Interviewer: The target is the anti-anti-sigma factor from Ilumatobacter.

Target sequence: MSPLGRIRERGDGTTVVDLDGDADLGALPTLHQLLTRAVDRATNVVLVDLDGLTVLDDAALGLVIGAAAAARRRGVELRLVCTEPRRRERLADTRLDQIVPVDDRTTH

Starting nanobody, numbered sequentially along the chain: QVQLQESGGGLVQAGGSLRLSCAASGNTFSRLEMGWYRQAPGKEREFVAAIYIGWPPDYADSVKGRFTISRDNAKNTVYLQMNSLKPEDTAVYYCASLPPLYWGQGTQVTVSS

Predicted complex (target, then binder):
């Protein structure tokens, strides 16, 4: 288990990244490794679940943009899961939600 | 905060080349993903290119094959090599962090026919 989160597979071709703790500047290499592994393993969709994070830096949001681009090259869609209203507002303020689809409430 | 400064713009004839530079302040530059955007008069600012950490760069369709983004972390600098320039590439070019919260002041590129 990675200190920043874990990757799990669902039976429908979806790879889920459950993030936990602080996605700050110091965590960027670990986050990069998690996202790379998830994108490489996925056959259909990568879901990156932000709800377990306490801290989410702008640099970490940048890595999500890069991971989404990498996923598209493989024909895989990367999506975010974010249910917390303040964080959703921040994703809109950074315009990330115009680049990467953000799911609100989900069975995922 | 990150401070960004573009340079290298100028006047060039169609078919020519220019290399833009974007110098960033701070010792965290090597951990930042960066992008280039441009804005022609009367138009909205549009995406040109992005350089990521550990993934291939990305380009707008209109510049793919002609422009190359690169970085030199020792110099805290991002570059945009622009080849085969066209009059429609005329714009003010901006570098930005990703997500695009911090912007440079811009450098003018003018491509004459």
């Amino acid at each position: 288990m990675s200190p920043l989160g874990r990757i799990r597979e669902r039976g429908d071709g979806t790879t889920v990244v459950d993030l936990d703790g602080d996605a700050d500047l110091g965590a960027l290499p670990t986050l990069h490794q998690l996202l790379t592994r998830a994108v490489d393993r996925a056959t259909n969709v990568v879901l990156v679940d932000l709800d377990g994070l306490t801290v989410l830096d702008d640099a970490a949001l940048g890595l999500v943009i890069g991971a989404a681009a990498a996923a598209r090259r493989r024909g895989v869609e990367l999506r975010l899961v974010c249910t917390e209203p303040r964080r959703r507002e921040r994703l809109a303020d950074t315009r990330l939600d115009q680049i990467v689809p953000v799911d609100d409430r989900t069975t995922h | 905060q990150v401070q960004l400064q573009e340079s290298g713009g100028g006047l060039v004839q169609a078919g020519g080349s220019l290399r833009l530079s974007c110098a960033a302040s701070g010792n965290t530059f090597s951990r930042l993903e960066m992008g280039w955007y441009r804005q022609a008069p009367g138009k909205e600012r549009e995406f040109v290119a992005a350089i990521y950490i550990g993934w291939p760069p990305d380009y707008a369709d209109s510049v793919k094959g002609r422009f190359t983004i690169s970085r030199d972390n020792a110099k805290n600098t991002v570059y945009l090599q622009m080849n085969s320039l066209k009059p429609e590439d005329t714009a003010v070019y901006y570098c930005a962090s990703l997500p695009p919260l911090y912007w440079g002041q811009g450098t003018q590129v003018t491509v004459s026919s």

Designer: All structures here, and whether each change helps or harms binding, are computed predictions unconfirmed by measurement.

Interviewer: The first mutant pairs R31L in the binder's CDR1 loop with P99E in CDR3. How does it fare?

Designer: The predicted effect is strongly negative. In the parent sequence, R31 rests against target L25 and L28, and P99 against target L61, I65 and T94. The mutant has no reliable docking position. A charged glutamate may be ill suited to that mostly nonpolar patch, though either edit could be responsible.

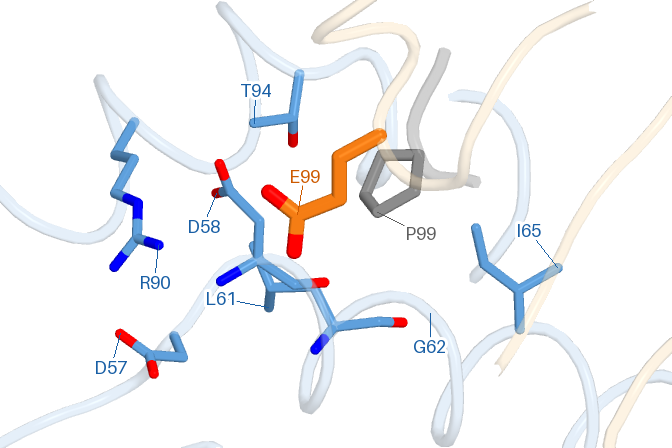
P99E is overlaid on the parent's pose near target L61, I65 and T94, with the old side chain gray, the new one orange and target residues blue. Here and below, any dashes link polar atoms that lie close in one sampled model; the description keeps to bonds found in a majority of the models.

Interviewer: What about T28Q and E33I in CDR1, with Y52V in CDR2?

Designer: Together they are predicted to be very damaging, and no clear complex emerges. In the parent, T28 touches target L25, E33 touches target L63, and Y52 lies across the target helix at I65, G66 and A69. Valine probably cannot cover that surface as a ring does, but the edits aren't separated.

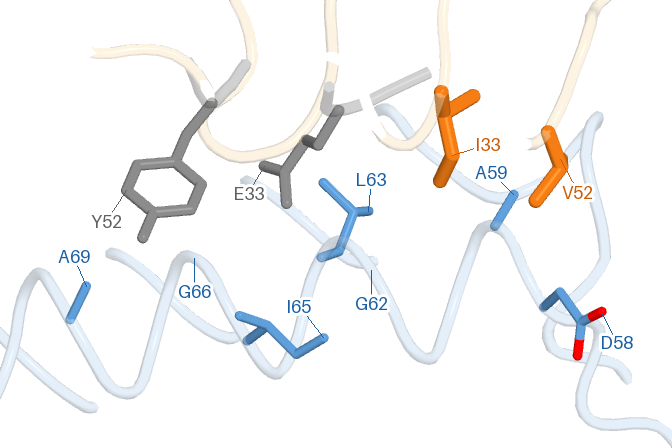
E33I and Y52V are shown with target L63, I65, G66 and A69.

Interviewer: And T28Y with P99L?

Designer: This pair is predicted to be advantageous, and the mutant becomes the parent sequence. Y28 gives up the contact with target L25 and finds no lasting replacement. L99 keeps proline's partners, target L61, I65 and T94, and also reaches target D58. Leucine plausibly fills this patch better, although the pair shares the credit.

Other contacts adjust too. Binder E33 moves from target L63 to G62, the backbone hydrogen bond to target H32 passes from binder I53 to G54, and binder W55 gains a hydrogen bond to the backbone of target L63.

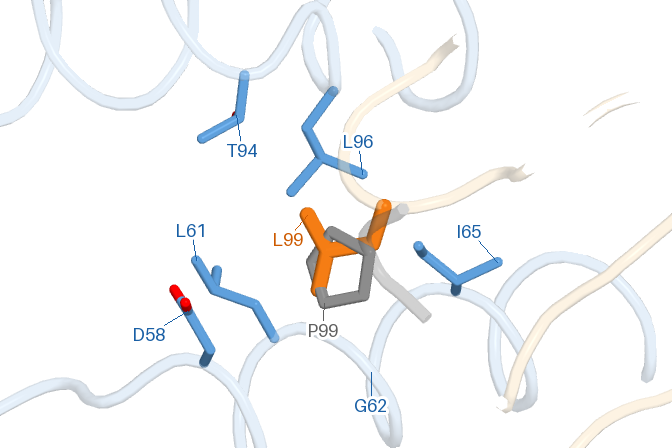
P99L is shown among target D58, L61, I65 and T94.

Interviewer: What happens with Y52M and, in CDR3, L98F?

Designer: The predicted effect is negative. M52 still meets target I65 and G66 but trades A69 for G62. Binder L98 sits against target I65 and I99, whereas F98 meets target L96. The nanobody shifts, bringing its framework residues Y37 and F47 against target R95 and I99 respectively, while binder L99 leaves target I65. Both edits are hydrophobic, so the difficulty may be shape.

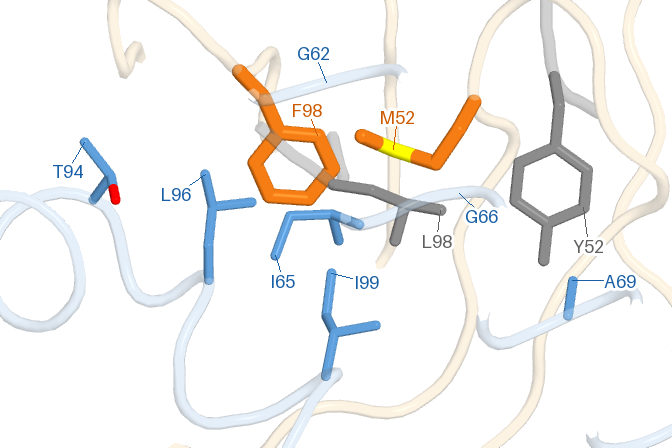
Y52M and L98F appear with target I65, G66, A69, L96 and I99.

Interviewer: How does L101V, in CDR3, do alone?

Designer: It is predicted to be severely damaging. V101 retains the backbone hydrogen bonds to target T94 and R95 and still leans on R95, but it loses leucine's contacts with target Q98 and I99. This suggests the position needs a side chain with more reach.

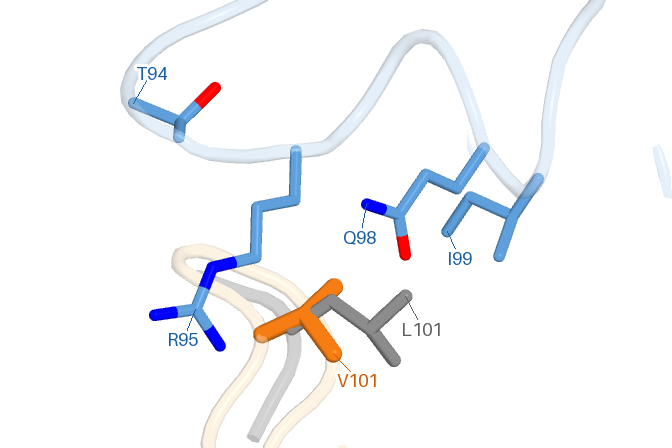
L101V is shown beside target T94, R95, Q98 and I99.

Interviewer: Suppose three CDR3 neighbours change together: P100H, L101Y and Y102W.

Designer: The predicted effect is positive, and all three enter the parent sequence. P100 simply rests on target T94. H100 keeps that contact, hydrogen-bonds to target D58, and takes over from residue 101 the backbone hydrogen bond with T94. Unlike proline, histidine has both a backbone NH and a polar ring to offer, which may explain the gain, though no edit is isolated.

Y101 lies against target R95 and I99, without leucine's hydrogen bonds or Q98 contact. Y102 only grazes target R95, and W102 has no stable partner. Elsewhere, binder L99 gains target L96 and the backbone of binder P56 bonds to target R73. Binder D58 loses its salt bridge to target R72, and W55 its bond to the target L63 backbone.

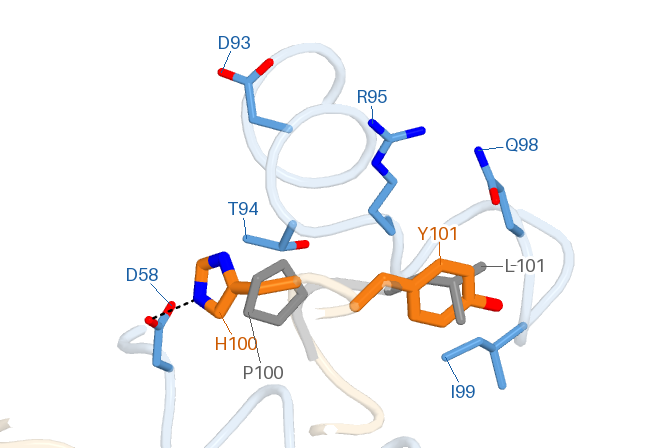
P100H and L101Y are drawn with target D58, T94, R95 and I99.

Interviewer: What do Y52N and P57T do in CDR2?

Designer: They are predicted to do heavy damage, leaving the binding position uncertain. P57 only brushes target R73, while Y52 covers target I65, G66 and A69. A small, polar asparagine seems a poor substitute on that surface, but losing proline's rigidity could also matter.

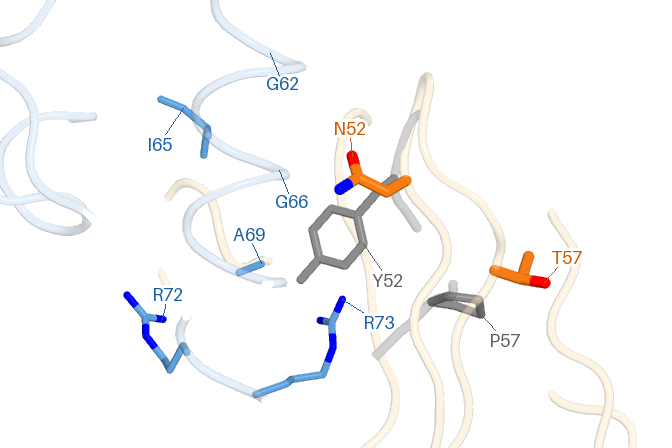
Y52N and P57T are shown near target I65, G66, A69 and R73.

Interviewer: And I53N in CDR2, combined with L99V?

Designer: Here the predicted effect is sharply negative. I53 has only glancing contact with target H32 and L63, and N53 with L63 alone. The larger change is at V99, which keeps target D58 and L61 but loses I65, T94 and L96. The backbone bonds from binder P56 to target R73 and from binder H100 to target T94 also disappear. Valine looks too short to span the patch, although I53N may contribute.

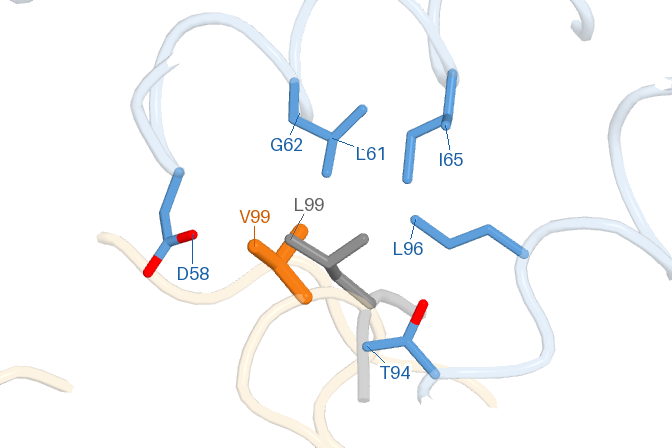
L99V is drawn with target D58, L61, I65, T94 and L96.

Interviewer: How about P56Y in CDR2 with L98D?

Designer: That combination is predicted to be highly damaging, and it yields no dependable complex. In the parent, the P56 backbone bonds to target R73, and L98 lies against target I65. Aspartate would put a charge beside that hydrocarbon side chain, and removing proline might loosen CDR2. Either could account for the result.

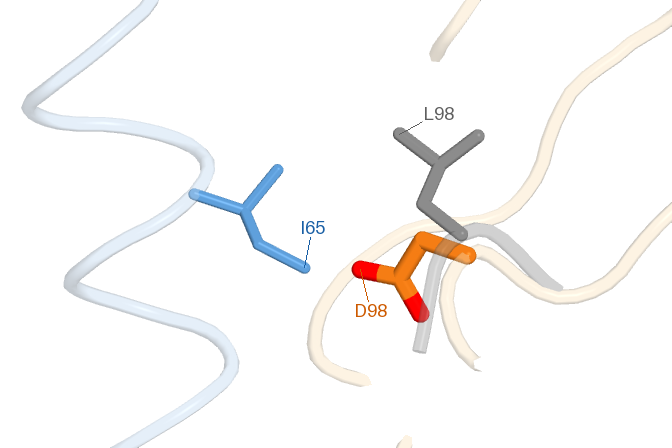
L98D is overlaid on the parent's pose beside target I65.

Interviewer: What comes of G54L in CDR2, together with L99K and Y101F?

Designer: A large negative effect is predicted. L54 keeps the backbone bond to target H32 and adds packing against H32 and L63. F101 meets target R95 and I99 just as tyrosine does. K99, however, abandons target L61, T94 and L96, lying along G62 and I65 and bonding to the backbone of target D58. Binder H100 also loses its hydrogen bonds to target D58 and T94. Lysine's charge is the likeliest culprit, though it isn't tested alone.

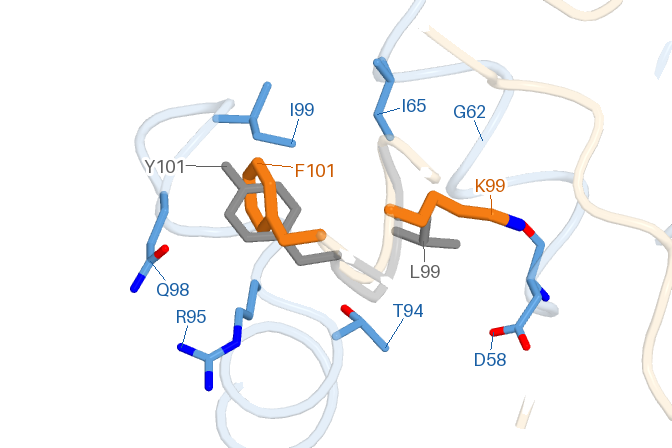
L99K and Y101F appear with target D58, G62, I65, R95 and I99.

Interviewer: What about L98V by itself?

Designer: It is predicted to be very damaging, with no trustworthy placement on the target. L98 touches only target I65, so its contacts don't fully explain a loss this large. Valine is shorter and branches next to the backbone, so it may miss I65 or alter the shape of CDR3.

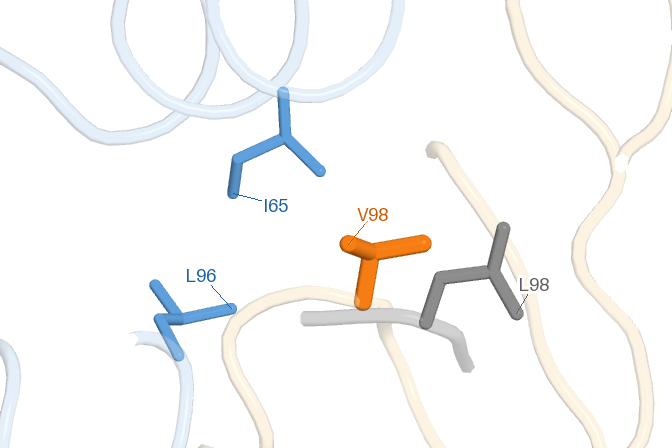
L98V is shown with target I65 and L96.

Interviewer: And W55Y, in CDR2?

Designer: This edit is predicted to be advantageous, and it joins the parent sequence. W55 nestles among target H32, L35, L63, G66, A67 and A70, where the small glycine and alanines leave room for a ring. Y55 keeps all of these except L35 and adds a hydrogen bond to target T36. With only one edit, the gain belongs to tyrosine, probably because its hydroxyl finds a partner while its ring preserves most of the packing.

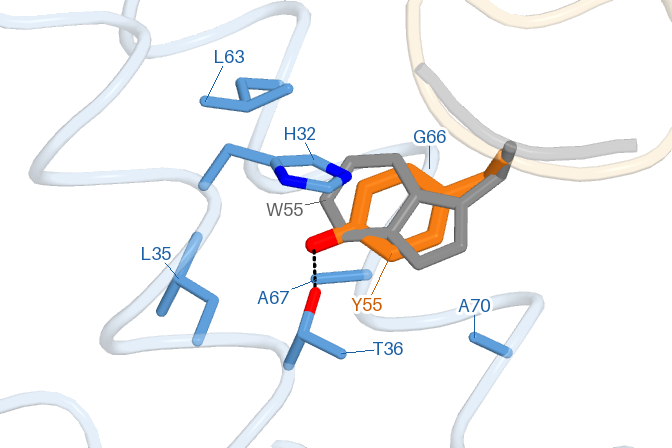
W55Y is shown among target H32, L35, T36, L63, G66, A67 and A70.

Interviewer: What does L99P do?

Designer: Its predicted effect is strongly negative. L99 spans target D58, L61, I65, T94 and L96, and with proline no convincing complex forms. The starting nanobody does dock with proline here, so the cost seems to depend on context: the remodelled CDR3 may rely on leucine's reach or its less constrained backbone.

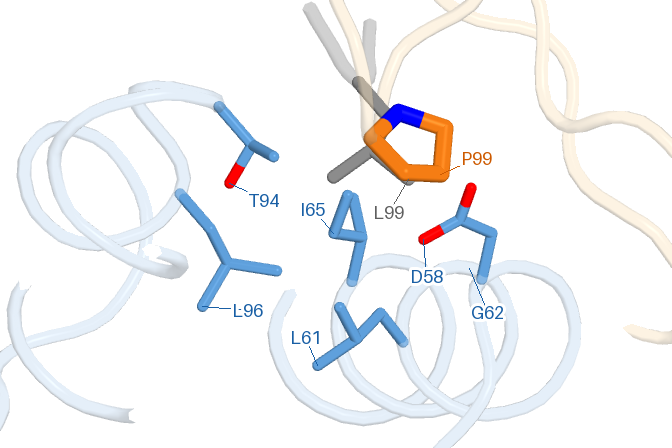
L99P is drawn with target D58, L61, I65, T94 and L96.

Interviewer: How does a mutant with E33N, G54Y and Y55I fare?

Designer: Severe damage is predicted, and its position on the target is unresolved. In the parent, E33 touches target G62, the G54 backbone bonds to target H32, and Y55 fills the site beside target T36. Isoleucine has neither a ring nor a hydroxyl, and tyrosine at 54 could crowd the loop, but their shares are unknown.

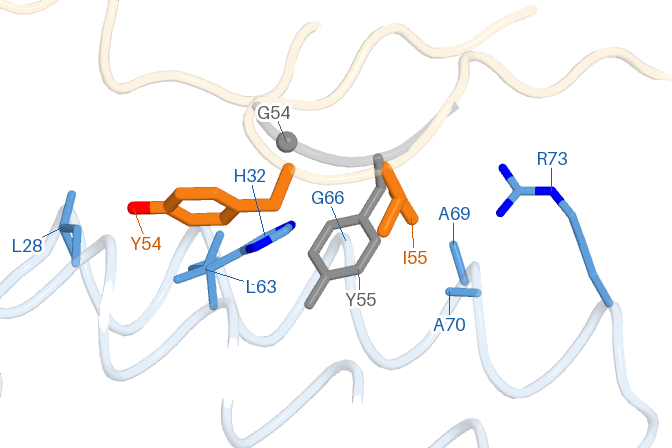
G54Y and Y55I are overlaid on the parent's pose near target H32, L63, G66 and A70.

Interviewer: And R31L, Y55W and D58E?

Designer: The predicted effect is heavily negative, again without a credible docked arrangement. In the parent, R31 touches target L25, Y55 bonds to target T36, and binder D58 forms a salt bridge with target R73. Tryptophan gives up the T36 bond, but earlier parents dock with it, so the other edits probably contribute. Glutamate keeps the charge while changing its reach. R31L now appears in two poor mutants, though never alone.

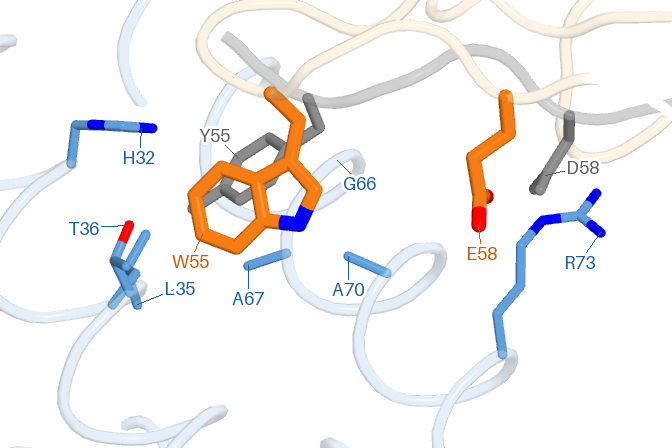
Y55W and D58E are shown with target H32, T36, A70 and R73.

Interviewer: What happens with two glycines in CDR3, L98G and H100G?

Designer: They are predicted to be deeply damaging. The nanobody docks differently: G98 leaves target I65 and only skims target H32 and L63, while G100 holds none of histidine's contacts with target D58 and T94. Removing both side chains probably costs packing and makes the loop more flexible.

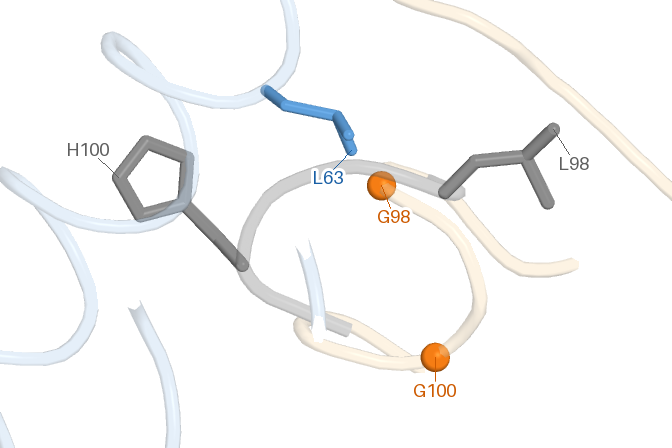
For L98G and H100G, the parent binder is overlaid on the mutant's pose near target L63.

Interviewer: What about G54F, L98G and L99F?

Designer: The predicted effect is large and negative, and no binding position stands out. The parent uses G54 to bond to target H32, L98 to touch target I65, and L99 to cover the patch around target L61 and L96. A bulkier ring at 99 evidently doesn't rescue this combination, but it cannot be judged separately.

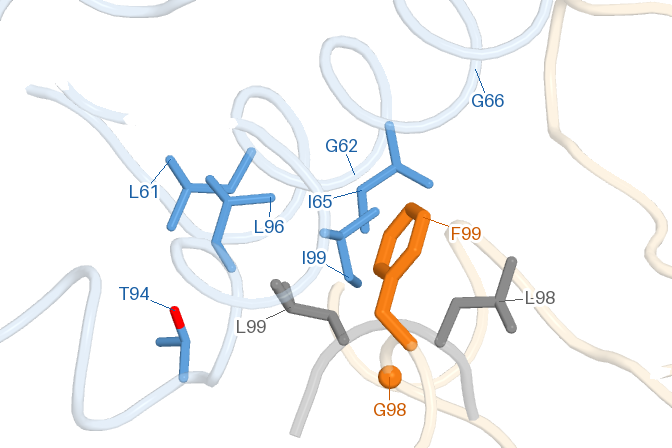
L98G and L99F are overlaid on the parent's pose near target L61, I65, T94 and L96.

Interviewer: And Y55F, P56T and P57S?

Designer: These are predicted to be very damaging, with no settled complex. Phenylalanine lacks the hydroxyl that bonds to target T36. Both prolines bond to target R73 through their backbones. Threonine and serine could do that in principle, so the prolines may serve to hold the loop in shape, though the edits remain entangled.

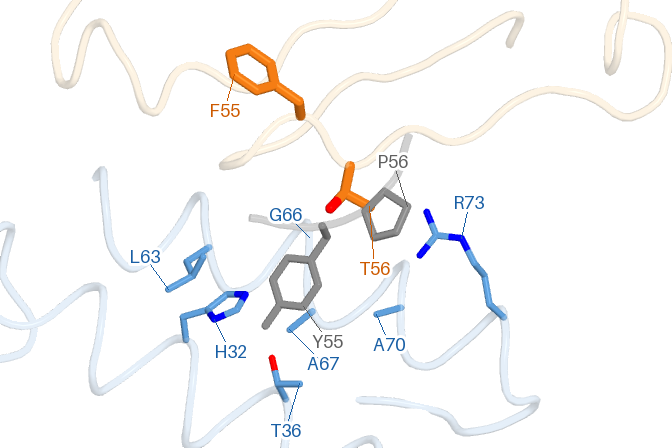
Y55F and P56T are overlaid on the parent's pose near target H32, T36, A70 and R73.

Interviewer: Which design comes out best overall?

Designer: The W55Y mutant, which also carries T28Y, P99L, P100H, L101Y and Y102W. Its interface is modelled with confidence, and it is predicted to bind far better than the start.

Final sequence: QVQLQESGGGLVQAGGSLRLSCAASGNYFSRLEMGWYRQAPGKEREFVAAIYIGYPPDYADSVKGRFTISRDNAKNTVYLQMNSLKPEDTAVYYCASLLHYWWGQGTQVTVSS

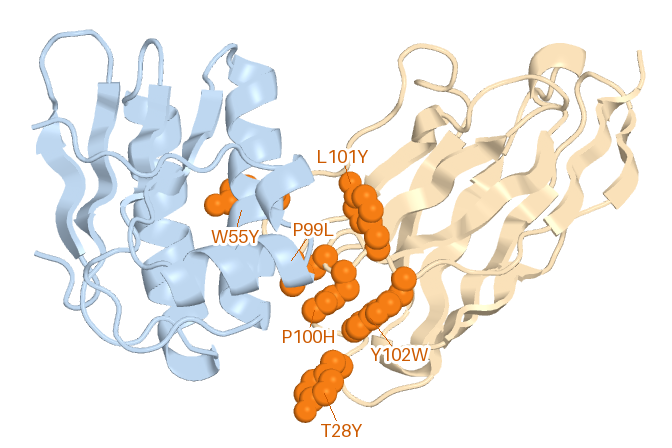
The final complex has the target in pale blue, the binder in pale orange, and side chains that differ from the start as orange spheres.

Interviewer: So what does this target want from a binder?

Designer: The predictions favor aromatic rings in CDR2 against the target helix running from L63 to A70. Binder Y52 covers target I65, G66 and A69, while position 55 does best with tyrosine, whose hydroxyl reaches target T36. Around them, binder G54 bonds to target H32, and binder P56, P57 and D58 engage target R73.

In CDR3, they favor leucines at 98 and 99 for the nonpolar patch around target I65, L61 and L96. Histidine at 100 supplies hydrogen bonds to target D58 and T94, and position 101 appears to need a side chain long enough to reach target I99.

The clearest things to avoid are valine at 98 or 101 and, in the remodelled loop, proline at 99. On weaker evidence from combined edits, the predictions also disfavor charges at 98 or 99, glycines at 98 or 100, nonaromatic residues at 52 or 55, and replacing G54 or the CDR2 prolines.